Designing an antibody Fv against the molecular chaperone Tir

This site on the molecular chaperone Tir is crowded with aspartates and glutamates, set around a small hydrophobic patch on its strands. A binder that covers these carboxylates displaces their water and has to compensate for the loss.

Target sequence: MSENFKKVKAFLQELEYTILQENSDEELFVVEKDDAGITNLIIDCEDPIVIIEGVLFDVKTKTTELFESLLKKNREIIHGAFVLDETGTKVFFRDTLQLENLDLNELEASLNSLELLLSEYATEIIEFSK

Starting Fv: VH: QVQLKQSDAELVKPGASVKISCKASGYEFTLFAMHWVKQKPEQGLDWIGYIKARWGRAKYNEKFKDKVTLTADKSSSTASMHLNSLTSEDSAVYFCKRNENGLGYWGQGTTLTVSS VL: DILMTQSHKFMSTSVGDRVSITCKASQDVEDEFAWYQQKPGRSPKVLIYSASTRDTGVPDRFTGSGSGTDFTLTISNVQSEDLTDYFCQQHYSDPRTFGVGTKLELK

Here is the predicted structure of the unmutated complex.
């Protein structure tokens, strides 16, 4: 288990995330924080970066209006972004951070951005998933 | 019931290429790397490398870097190993395996015989 | 590369005996160390991971001990099905490496 992987685990526990899976060979966590609406969030240590990624909703109907709205919202998101999967059928939250000298504040900022995204855009996410 | 089912044994001529596949079931394919291991009867086990299907990222043992290409297909939950420029030194049993904190799941092995 | 050395390629024992198989790493691997059993024609099976933790379903006659560089697999009350191959592995550093194995034989 690498020092960076151990460090990220300690940070996730400090931030009161529940670790659902800890895959030490892959240096990957699956986490949740139910009171923030975060489920099955992937924290993937891929030296030299950590990738934070979670599914937000499925795309039922691909429209220019949907994608334009997501792109415009990305201007207001402090950390991370709305992204599409390879097929354009799922929308993810995704952020990447450098592992070198990663501290609690940097990880917390990215995770708080996801928490805020979910609270601010909850109604719109529901409408987008229809 | 994690299962790793490997492709059938191969008999090939020197200089050819071969593809050995490993179909995974019973777990989320993109959350675990697929590792590959070579076993020769007299020489024990060699770790070849792994592929992470989520990102298509492979890592290779330096000794296999020019021999092996690892790929993964998320839609079929299948990892594949391509061996090029085969010689008799490549004759071995090849295993795919998934690691998880000591819980190792191994494919049944694929015997490769390189014979003139 | 981390060299994993099993000092005995073969060991002779009898059913009911106690036997210890050793493995030495060329550098500190902490507890990122496993023991495997392999029967002829079969895939390897993990017995012990994290140096001392038995995998699910592994009989308690198998005991792993050690840390750092010196590791031991002890089999108490050897059974006939235990007369097969055992090898160690480190996953502390890439490339991951294996010992060449120890074959446990009937005396």
């Amino acid at each position: 288990m690498s020092e960076n992987f151990k460090k990220v685990k300690a940070f996730l526990q400090e931030l009161e995330y529940t670790i659902l899976q800890e895959n030490s060979d892959e240096e990957l966590f699956v986490v949740e924080k139910d009171d923030a609406g975060i489920t099955n969030l992937i924290i993937d240590c891929e030296d030299p970066i950590v990738i934070i990624e979670g599914v937000l909703f499925d795309v039922k109907t691909k429209t220019t209006e949907l994608f334009e709205s997501l792109l415009k919202k990305n201007r207001e998101i402090i950390h991370g972004a709305f992204v599409l999967d390879e097929t354009g059928t799922k929308v993810f939250f995704r952020d990447t951070l450098q592992l070198e000298n990663l501290d609690l504040n940097e990880l917390e900022a990215s995770l708080n951005s996801l928490e805020l995204l979910l609270s601010e855009y909850a109604t719109e996410i529901i409408e987008f998933s229809k | 019931q994690v299962q790793l089912k490997q492709s059938d044994a191969e008999l090939v001529k020197p200089g050819a290429s071969v593809k050995i596949s490993c179909k995974a079931s019973g777990y989320e394919f993109t959350l675990f790397a697929m590792h590959w291991v070579k076993q020769k009867p007299e020489q024990g086990l060699d770790w070849i490398g792994y592929i992470k299907a989520r990102w298509g990222r492979a890592k290779y043992n330096e000794k296999f870097k020019d021999k092996v290409t690892l790929t993964a297909d998320k839609s079929s939950s299948t990892a594949s190993m391509h061996l090029n420029s085969l010689t008799s030194e490549d004759s071995a049993v090849y295993f795919c395996k998934r690691n998880e904190n000591g819980l190792g799941y191994w494919g049944q092995g694929t015997t490769l015989t390189v014979s003139s | 590369d981390i060299l994993m050395t099993q000092s005995h390629k073969f060991m002779s024992t009898s059913v009911g005996d106690r036997v210890s198989i050793t493995c030495k790493a060329s550098q500190d691997v902490e507890d990122e160390f496993a023991w495997y059993q392999q029967k002829p024609g079969r895939s390897p099976k993990v017995l012990i991971y994290s140096a001392s933790t038995r995998d699910t379903g592994v009989p308690d006659r198998f005991t792993g001990s050690g840390s750092g560089t010196d590791f031991t697999l002890t089999i108490s009350n050897v059974q006939s099905e235990d007369l097969t191959d055992y090898f160690c592995q480190q996953h502390y550093s890439d490339p991951r490496t294996f010992g060449v194995g120890t074959k446990l034989e009937l005396k």

H: and L: mark the binder's heavy and light chains, and residues without a prefix belong to the target. Numbering is sequential along each chain. All structures and binding outcomes here are computational predictions, and none has been measured.

At the start, CDR-H1 lies against Asn23, Glu26 and the patch of Leu28, Val30 and Ile42. CDR-H2 meets Asp44, Glu46 and Glu53, while CDR-H3 and CDR-L3 share Asp25. Each variant is built on and compared with the template, the best design so far.

Variant 1. The changes are H:Lys52 to Ser and L:His91 to Phe. The lysine forms a salt bridge with Glu46 and hydrogen-bonds to the Glu26 backbone, while the histidine grazes Asp25. This form is predicted to grip the target less tightly and is dropped. H:Ser52 hydrogen-bonds to Glu26 but loses Glu46, and L:Phe91 finds no lasting partner. Removing a positive charge among acids is a plausible cost, though neither change is isolated.

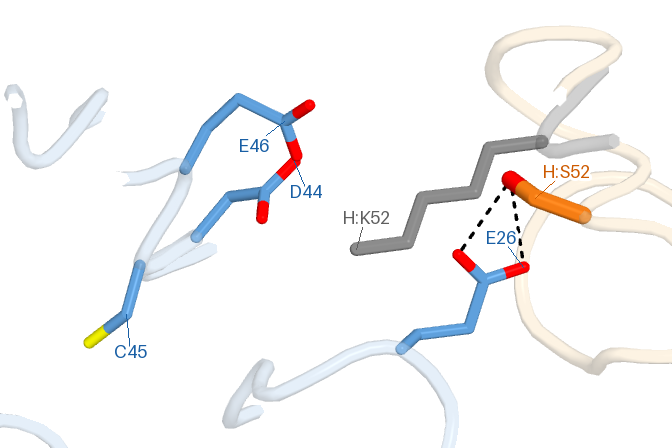
H:Lys52 to Ser beside Glu26, Asp44 and Glu46, with the old side chain gray, the new one orange and target residues blue. These views use one predicted model apiece and draw its polar contacts as dashes; the description keeps to bonds found in a majority of the models.

Variant 2. L:Glu32 to Trp comes with L:Arg96 to Tyr. The glutamate hydrogen-bonds to the Met1 backbone, and the arginine pairs with Asp25. Versus the template, this variant is predicted to be a far weaker binder and is set aside. No reliable model of the complex emerges, so contacts cannot show which change is responsible.

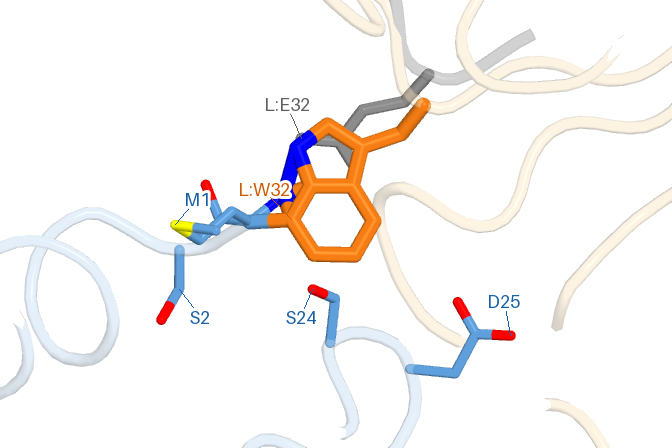
L:Glu32 to Trp near Met1, Ser2, Ser24 and Asp25.

Variant 3. H:Ala33 to His alters a CDR-H1 residue that rests against Glu26 and bonds to it through the main chain. Predicted binding improves, and this becomes the template. The histidine keeps both contacts. Nearby, H:His35 gains a hydrogen bond to Asp25, while H:Arg57 loses its salt bridge to Glu46, so the benefit may be indirect.

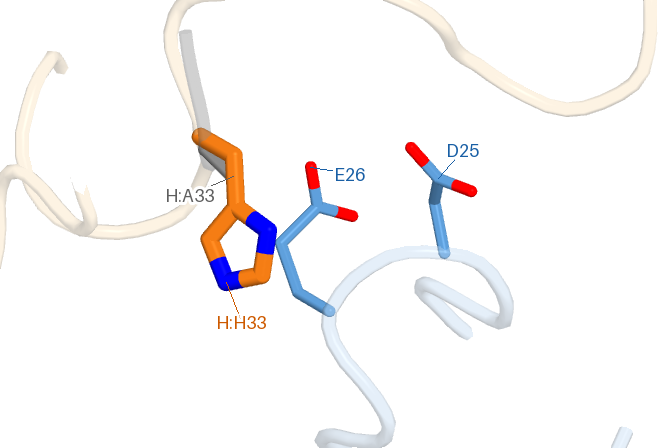
H:Ala33 to His beside Asp25 and Glu26.

Variant 4. H:Arg54 to Met replaces a CDR-H2 residue that lies on Ile42 and forms salt bridges with Asp44 and Glu53. The change produces much weaker predicted binding, and the arginine stays. The variant cannot be placed on the target with confidence. Methionine is long and nonpolar but cannot pair with acids, which suggests that the charged tip matters.

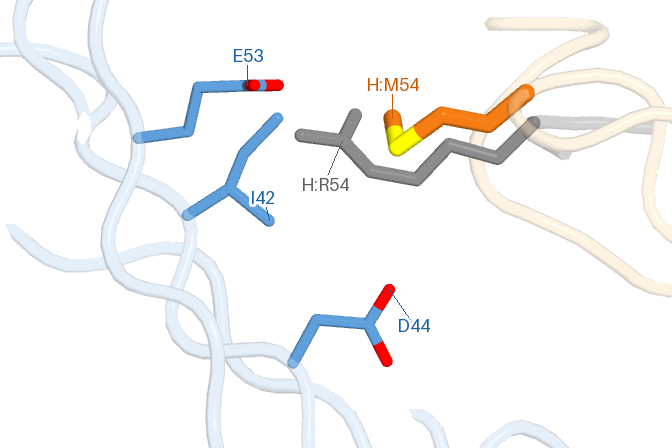
H:Arg54 to Met, laid onto the earlier design's pose, with Ile42, Asp44 and Glu53.

Variant 5. This combines H:Glu28 to Asp, H:Phe32 to Tyr, H:His33 to Gly and H:Asn99 to Gln. H:Glu28 has no regular partner, H:Phe32 lies against Asn23 and Glu26, H:His33 holds Glu26, and H:Asn99 hydrogen-bonds to Asp25. The modelled grip is looser, so the template stands. Asp25 trades its hydrogen bonds with H:Asn99 and H:His35 for ones with the CDR-H3 backbone, and H:Tyr32 and H:Gly33 do not pack against Glu26. Either shift could contribute, and no single change can be blamed.

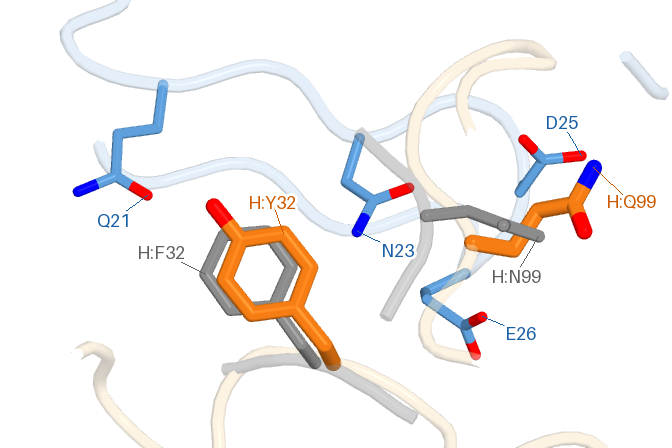
H:Phe32 to Tyr and H:Asn99 to Gln among Gln21, Asn23, Asp25 and Glu26.

Variant 6. H:Trp55 to His shrinks a CDR-H2 ring that hydrogen-bonds to Asp44 and Glu46 and covers Glu46 and Ile51. The variant is expected to bind about as well as the template, which keeps its tryptophan. Histidine retains only the bond to Asp44, suggesting that a ring able to donate this bond supplies much of what the position needs.

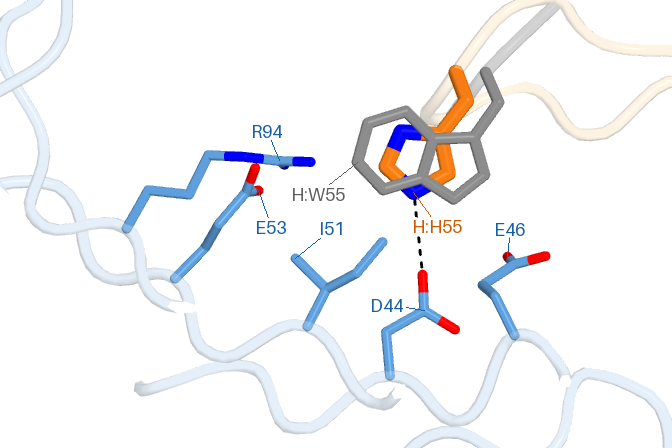
H:Trp55 to His near Asp44, Glu46 and Ile51.

Variant 7. H:Leu31 to Phe is paired with L:Glu32 to Tyr. The leucine sits on Leu28, Val30 and Ile42, its backbone bonded to Asn23, and the glutamate now only brushes Met1. Computed binding falls sharply, and the pair is dropped. There is no dependable bound structure to inspect. A rigid ring might fit the patch poorly, but the effects of the two changes cannot be separated.

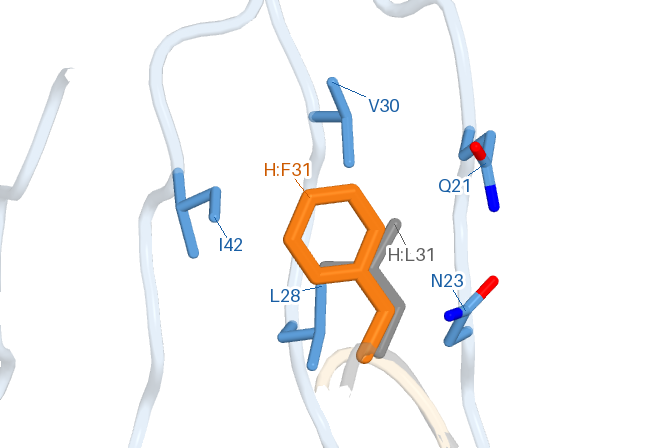
H:Leu31 to Phe, laid onto the earlier design's pose, with Leu28, Val30 and Ile42.

Variant 8. The changes are H:Phe32 to Tyr, H:His33 to Gly, L:Glu32 to Tyr and L:Arg96 to Phe. Both old heavy-chain residues touch Glu26, with H:Phe32 also on Asn23. L:Glu32 grazes Met1, and L:Arg96 pairs with Asp25. Together the changes produce tighter predicted binding, and all enter the template. H:Tyr32 hydrogen-bonds to Gln21, L:Tyr32 lies on Met1, and L:Phe96 rests against Asp25. Glu26 keeps its bond to the backbone at H:Gly33 and gains contacts with H:His35, H:Tyr50 and H:Lys52. Both heavy-chain changes also appear in variant 5, so the accompanying changes seem to decide the result.

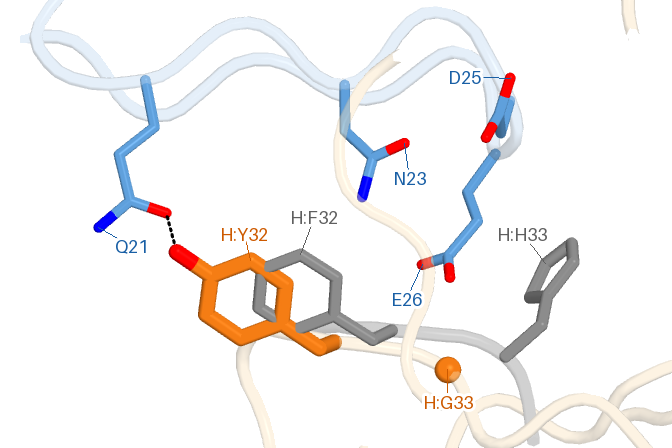
H:Phe32 to Tyr and H:His33 to Gly among Gln21, Asn23, Asp25 and Glu26.

Variant 9. H:Tyr32 to Met comes with H:Arg54 to Ile. The tyrosine bonds to Gln21, and the arginine touches Ile42 and pairs with Glu53. This form is predicted to hold the target less tightly and is not kept. H:Met32 settles on Leu28, while H:Ile54 only skims Glu53 and Arg94. Losing the arginine's charge is a likely contributor, in line with variant 4.

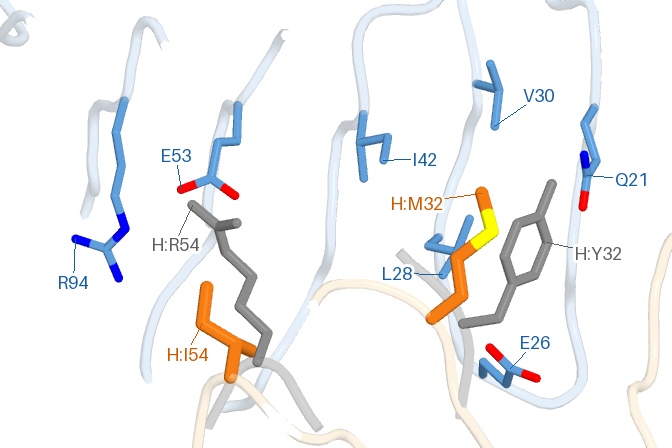
H:Tyr32 to Met and H:Arg54 to Ile near Gln21, Leu28, Ile42 and Glu53, with the old binder laid onto the new pose.

Variant 10. H:Gly33 to Ala restores the starting residue where the glycine backbone bonds to Glu26. Versus the template, this is the weaker predicted binder, so glycine stays. Alanine presses against Glu26 without the hydrogen bond. Since it makes that bond in the starting design, its methyl group may be awkward only in the rearranged surroundings.

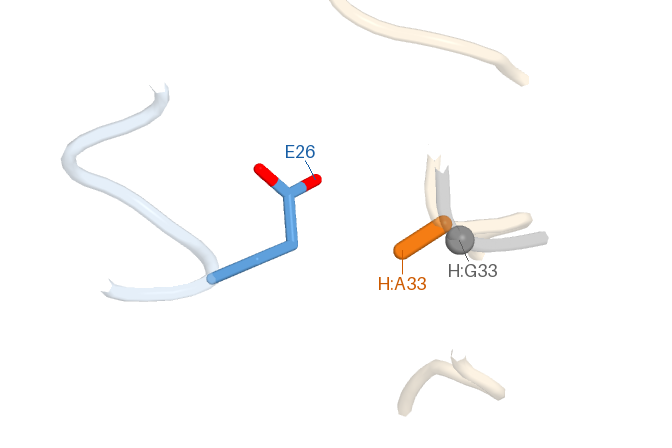
H:Gly33 to Ala beside Glu26.

Variant 11. This combines H:Leu31 to Asp, H:Tyr32 to Asn, H:Tyr50 to Lys and L:Tyr92 to Phe. In that order, the old residues graze Leu28 and Ile42, bond to Gln21, lie against Glu26, and bond backbone to backbone with Met1. Predicted binding weakens, and the template stands. The Gln21 bond and the ring against Glu26 disappear, H:Lys50 bonds to the Asp25 backbone, and the Met1 bond survives. The lost contacts, or a new carboxylate beside the hydrophobic patch, could account for the drop.

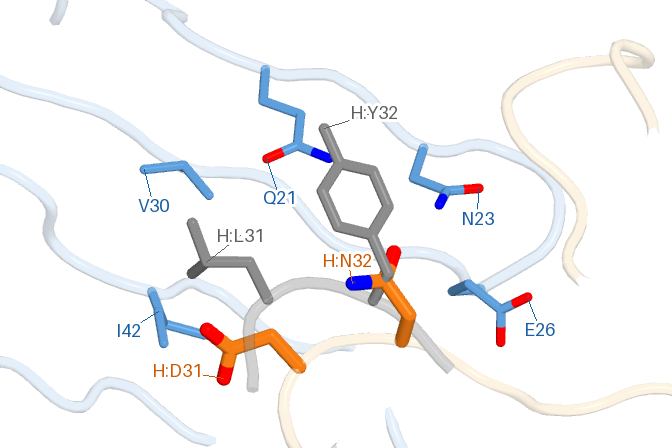
H:Tyr32 to Asn and H:Leu31 to Asp near Gln21, Asn23, Val30 and Ile42.

Variant 12. L:His91 to Ser shortens a CDR-L3 residue that now lies against Asp25 and hydrogen-bonds to it. The result is weaker computed binding, and histidine is retained. Serine bonds to Ser24 instead, while H:Asn101 loses its own bonds to Ser24. Serine is probably too short to replace the ring at Asp25.

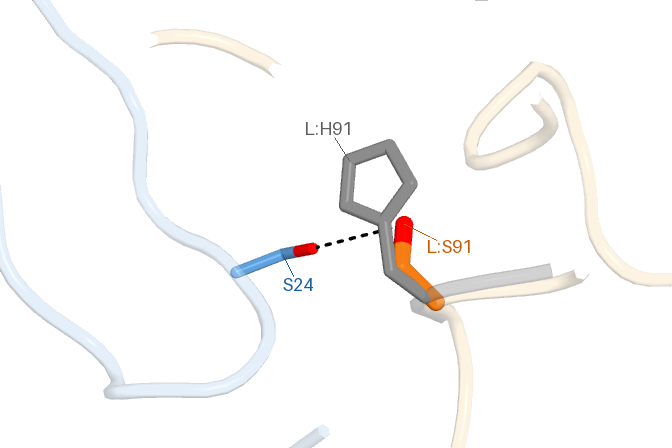
L:His91 to Ser beside Ser24, with the old binder laid onto the new pose.

Variant 13. H:Gly104 to Ser is paired with L:Tyr92 to Gln. The glycine, in CDR-H3, makes no lasting contact, and the tyrosine shares a backbone hydrogen bond with Met1. This form is predicted to grip more tightly and becomes the template. Neither position alters its contacts, so they do not explain the gain. Elsewhere, H:Leu31 regains its bond to Asn23, H:Lys52 reaches the Cys45 backbone and H:Trp55 meets Arg94, while H:Gly33 loses its bond to Glu26. The interface may be settling differently as a whole.

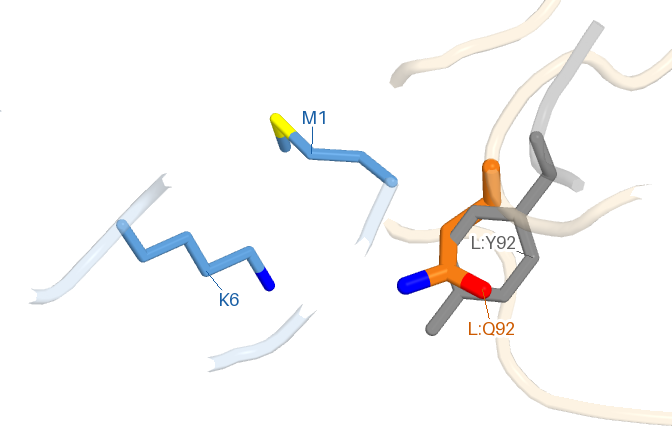
L:Tyr92 to Gln near Met1 and Lys6.

Variant 14. L:Phe96 to Arg returns the starting residue where the ring rests against Asp25. The variant is expected to be a much weaker binder than the template, and phenylalanine stays. Arginine forms a salt bridge with Asp25 and bonds to its backbone, but H:Leu31 loses its bond to Asn23, and H:Tyr32 and H:Tyr50 lose their packing against Gln21 and Glu26. The charge pair seems to come at the expense of the wider fit.

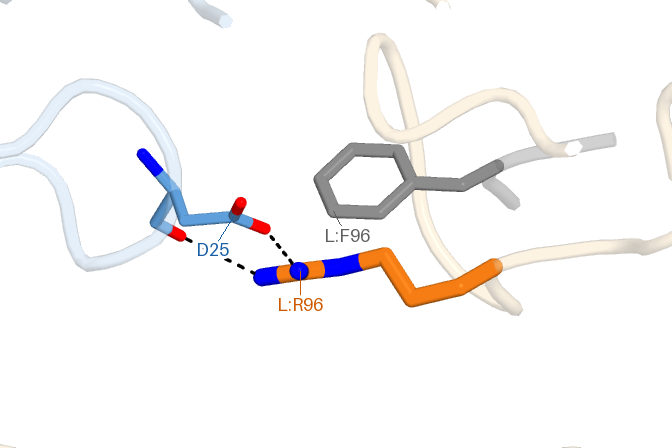
L:Phe96 to Arg beside Asp25.

Variant 15. L:His91 to Ser recurs on the newer template, where histidine still touches and hydrogen-bonds to Asp25. Modelled binding weakens, and the change is dropped. Serine scarcely reaches Asp25, supporting the inference that the histidine's hold on this acid matters.

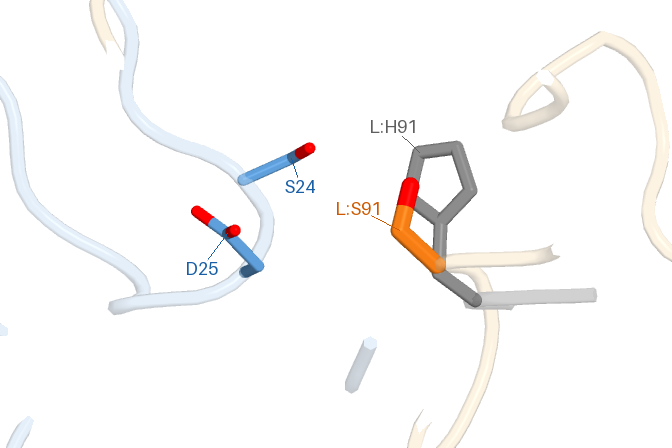
L:His91 to Ser beside Ser24 and Asp25.

Variant 16. The changes are H:Gly33 to Ser, H:Tyr50 to Arg, H:Trp55 to Tyr and H:Asn99 to Tyr. The glycine grazes Glu26, and H:Tyr50 lies against it. The tryptophan bonds to Asp44 and covers Ile51, Glu53 and Arg94, and the asparagine bonds to Asp25. The set produces far weaker predicted binding and is not kept. H:Ser33 bonds to Glu26 and H:Tyr55 keeps the Asp44 bond, but H:Arg50 finds no stable partner and H:Tyr99 touches Asp25 without a hydrogen bond. A poorer fit around Asp25 and Glu26 is plausible, though no change is isolated.

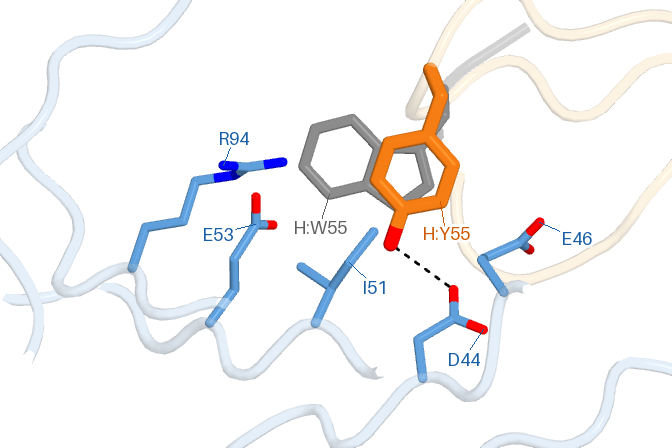
H:Trp55 to Tyr near Asp44, Glu46, Ile51, Glu53 and Arg94.

The best design overall is variant 13, predicted to bind far better than the start, with moderate confidence in its modelled interface. It carries H:Phe32 to Tyr, H:Ala33 to Gly, H:Gly104 to Ser, L:Glu32 to Tyr, L:Tyr92 to Gln and L:Arg96 to Phe.

Final Fv: VH: QVQLKQSDAELVKPGASVKISCKASGYEFTLYGMHWVKQKPEQGLDWIGYIKARWGRAKYNEKFKDKVTLTADKSSSTASMHLNSLTSEDSAVYFCKRNENGLSYWGQGTTLTVSS VL: DILMTQSHKFMSTSVGDRVSITCKASQDVEDYFAWYQQKPGRSPKVLIYSASTRDTGVPDRFTGSGSGTDFTLTISNVQSEDLTDYFCQQHQSDPFTFGVGTKLELK

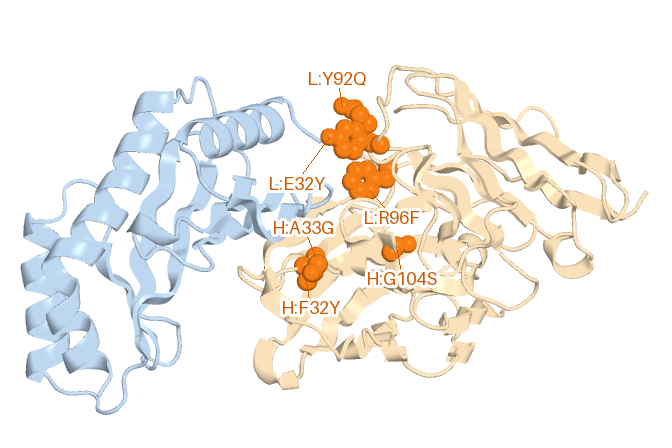
The whole final complex, with the target pale blue, the binder pale orange and side chains that differ from the start as orange spheres.

The predictions favor different treatment for the target's two groups of acids. On the strands, Asp44, Glu46 and Glu53 suit positive charges from H:Lys52 and H:Arg54, alongside a hydrogen-bonding ring at H:55, either Trp or His. In the loop, Asp25 and Glu26 suit polar partners in H:His35, H:Asn99 and L:His91, flanked by the rings of H:Tyr50 and L:Phe96. In that setting, Gly is preferred to Ala at H:33. Around the edges, the favored design places H:Leu31 on Ile42, H:Tyr32 on Gln21 and L:Tyr32 on Met1, although support for these comes only from combined changes.

The models argue against a nonpolar residue at H:54, a short one at L:91, and Arg at L:96 once the surrounding packing is in place. Less certainly, they disfavor Phe or Asp at H:31. Even on this acidic surface, a new salt bridge can accompany weaker predicted binding when neighboring contacts are lost.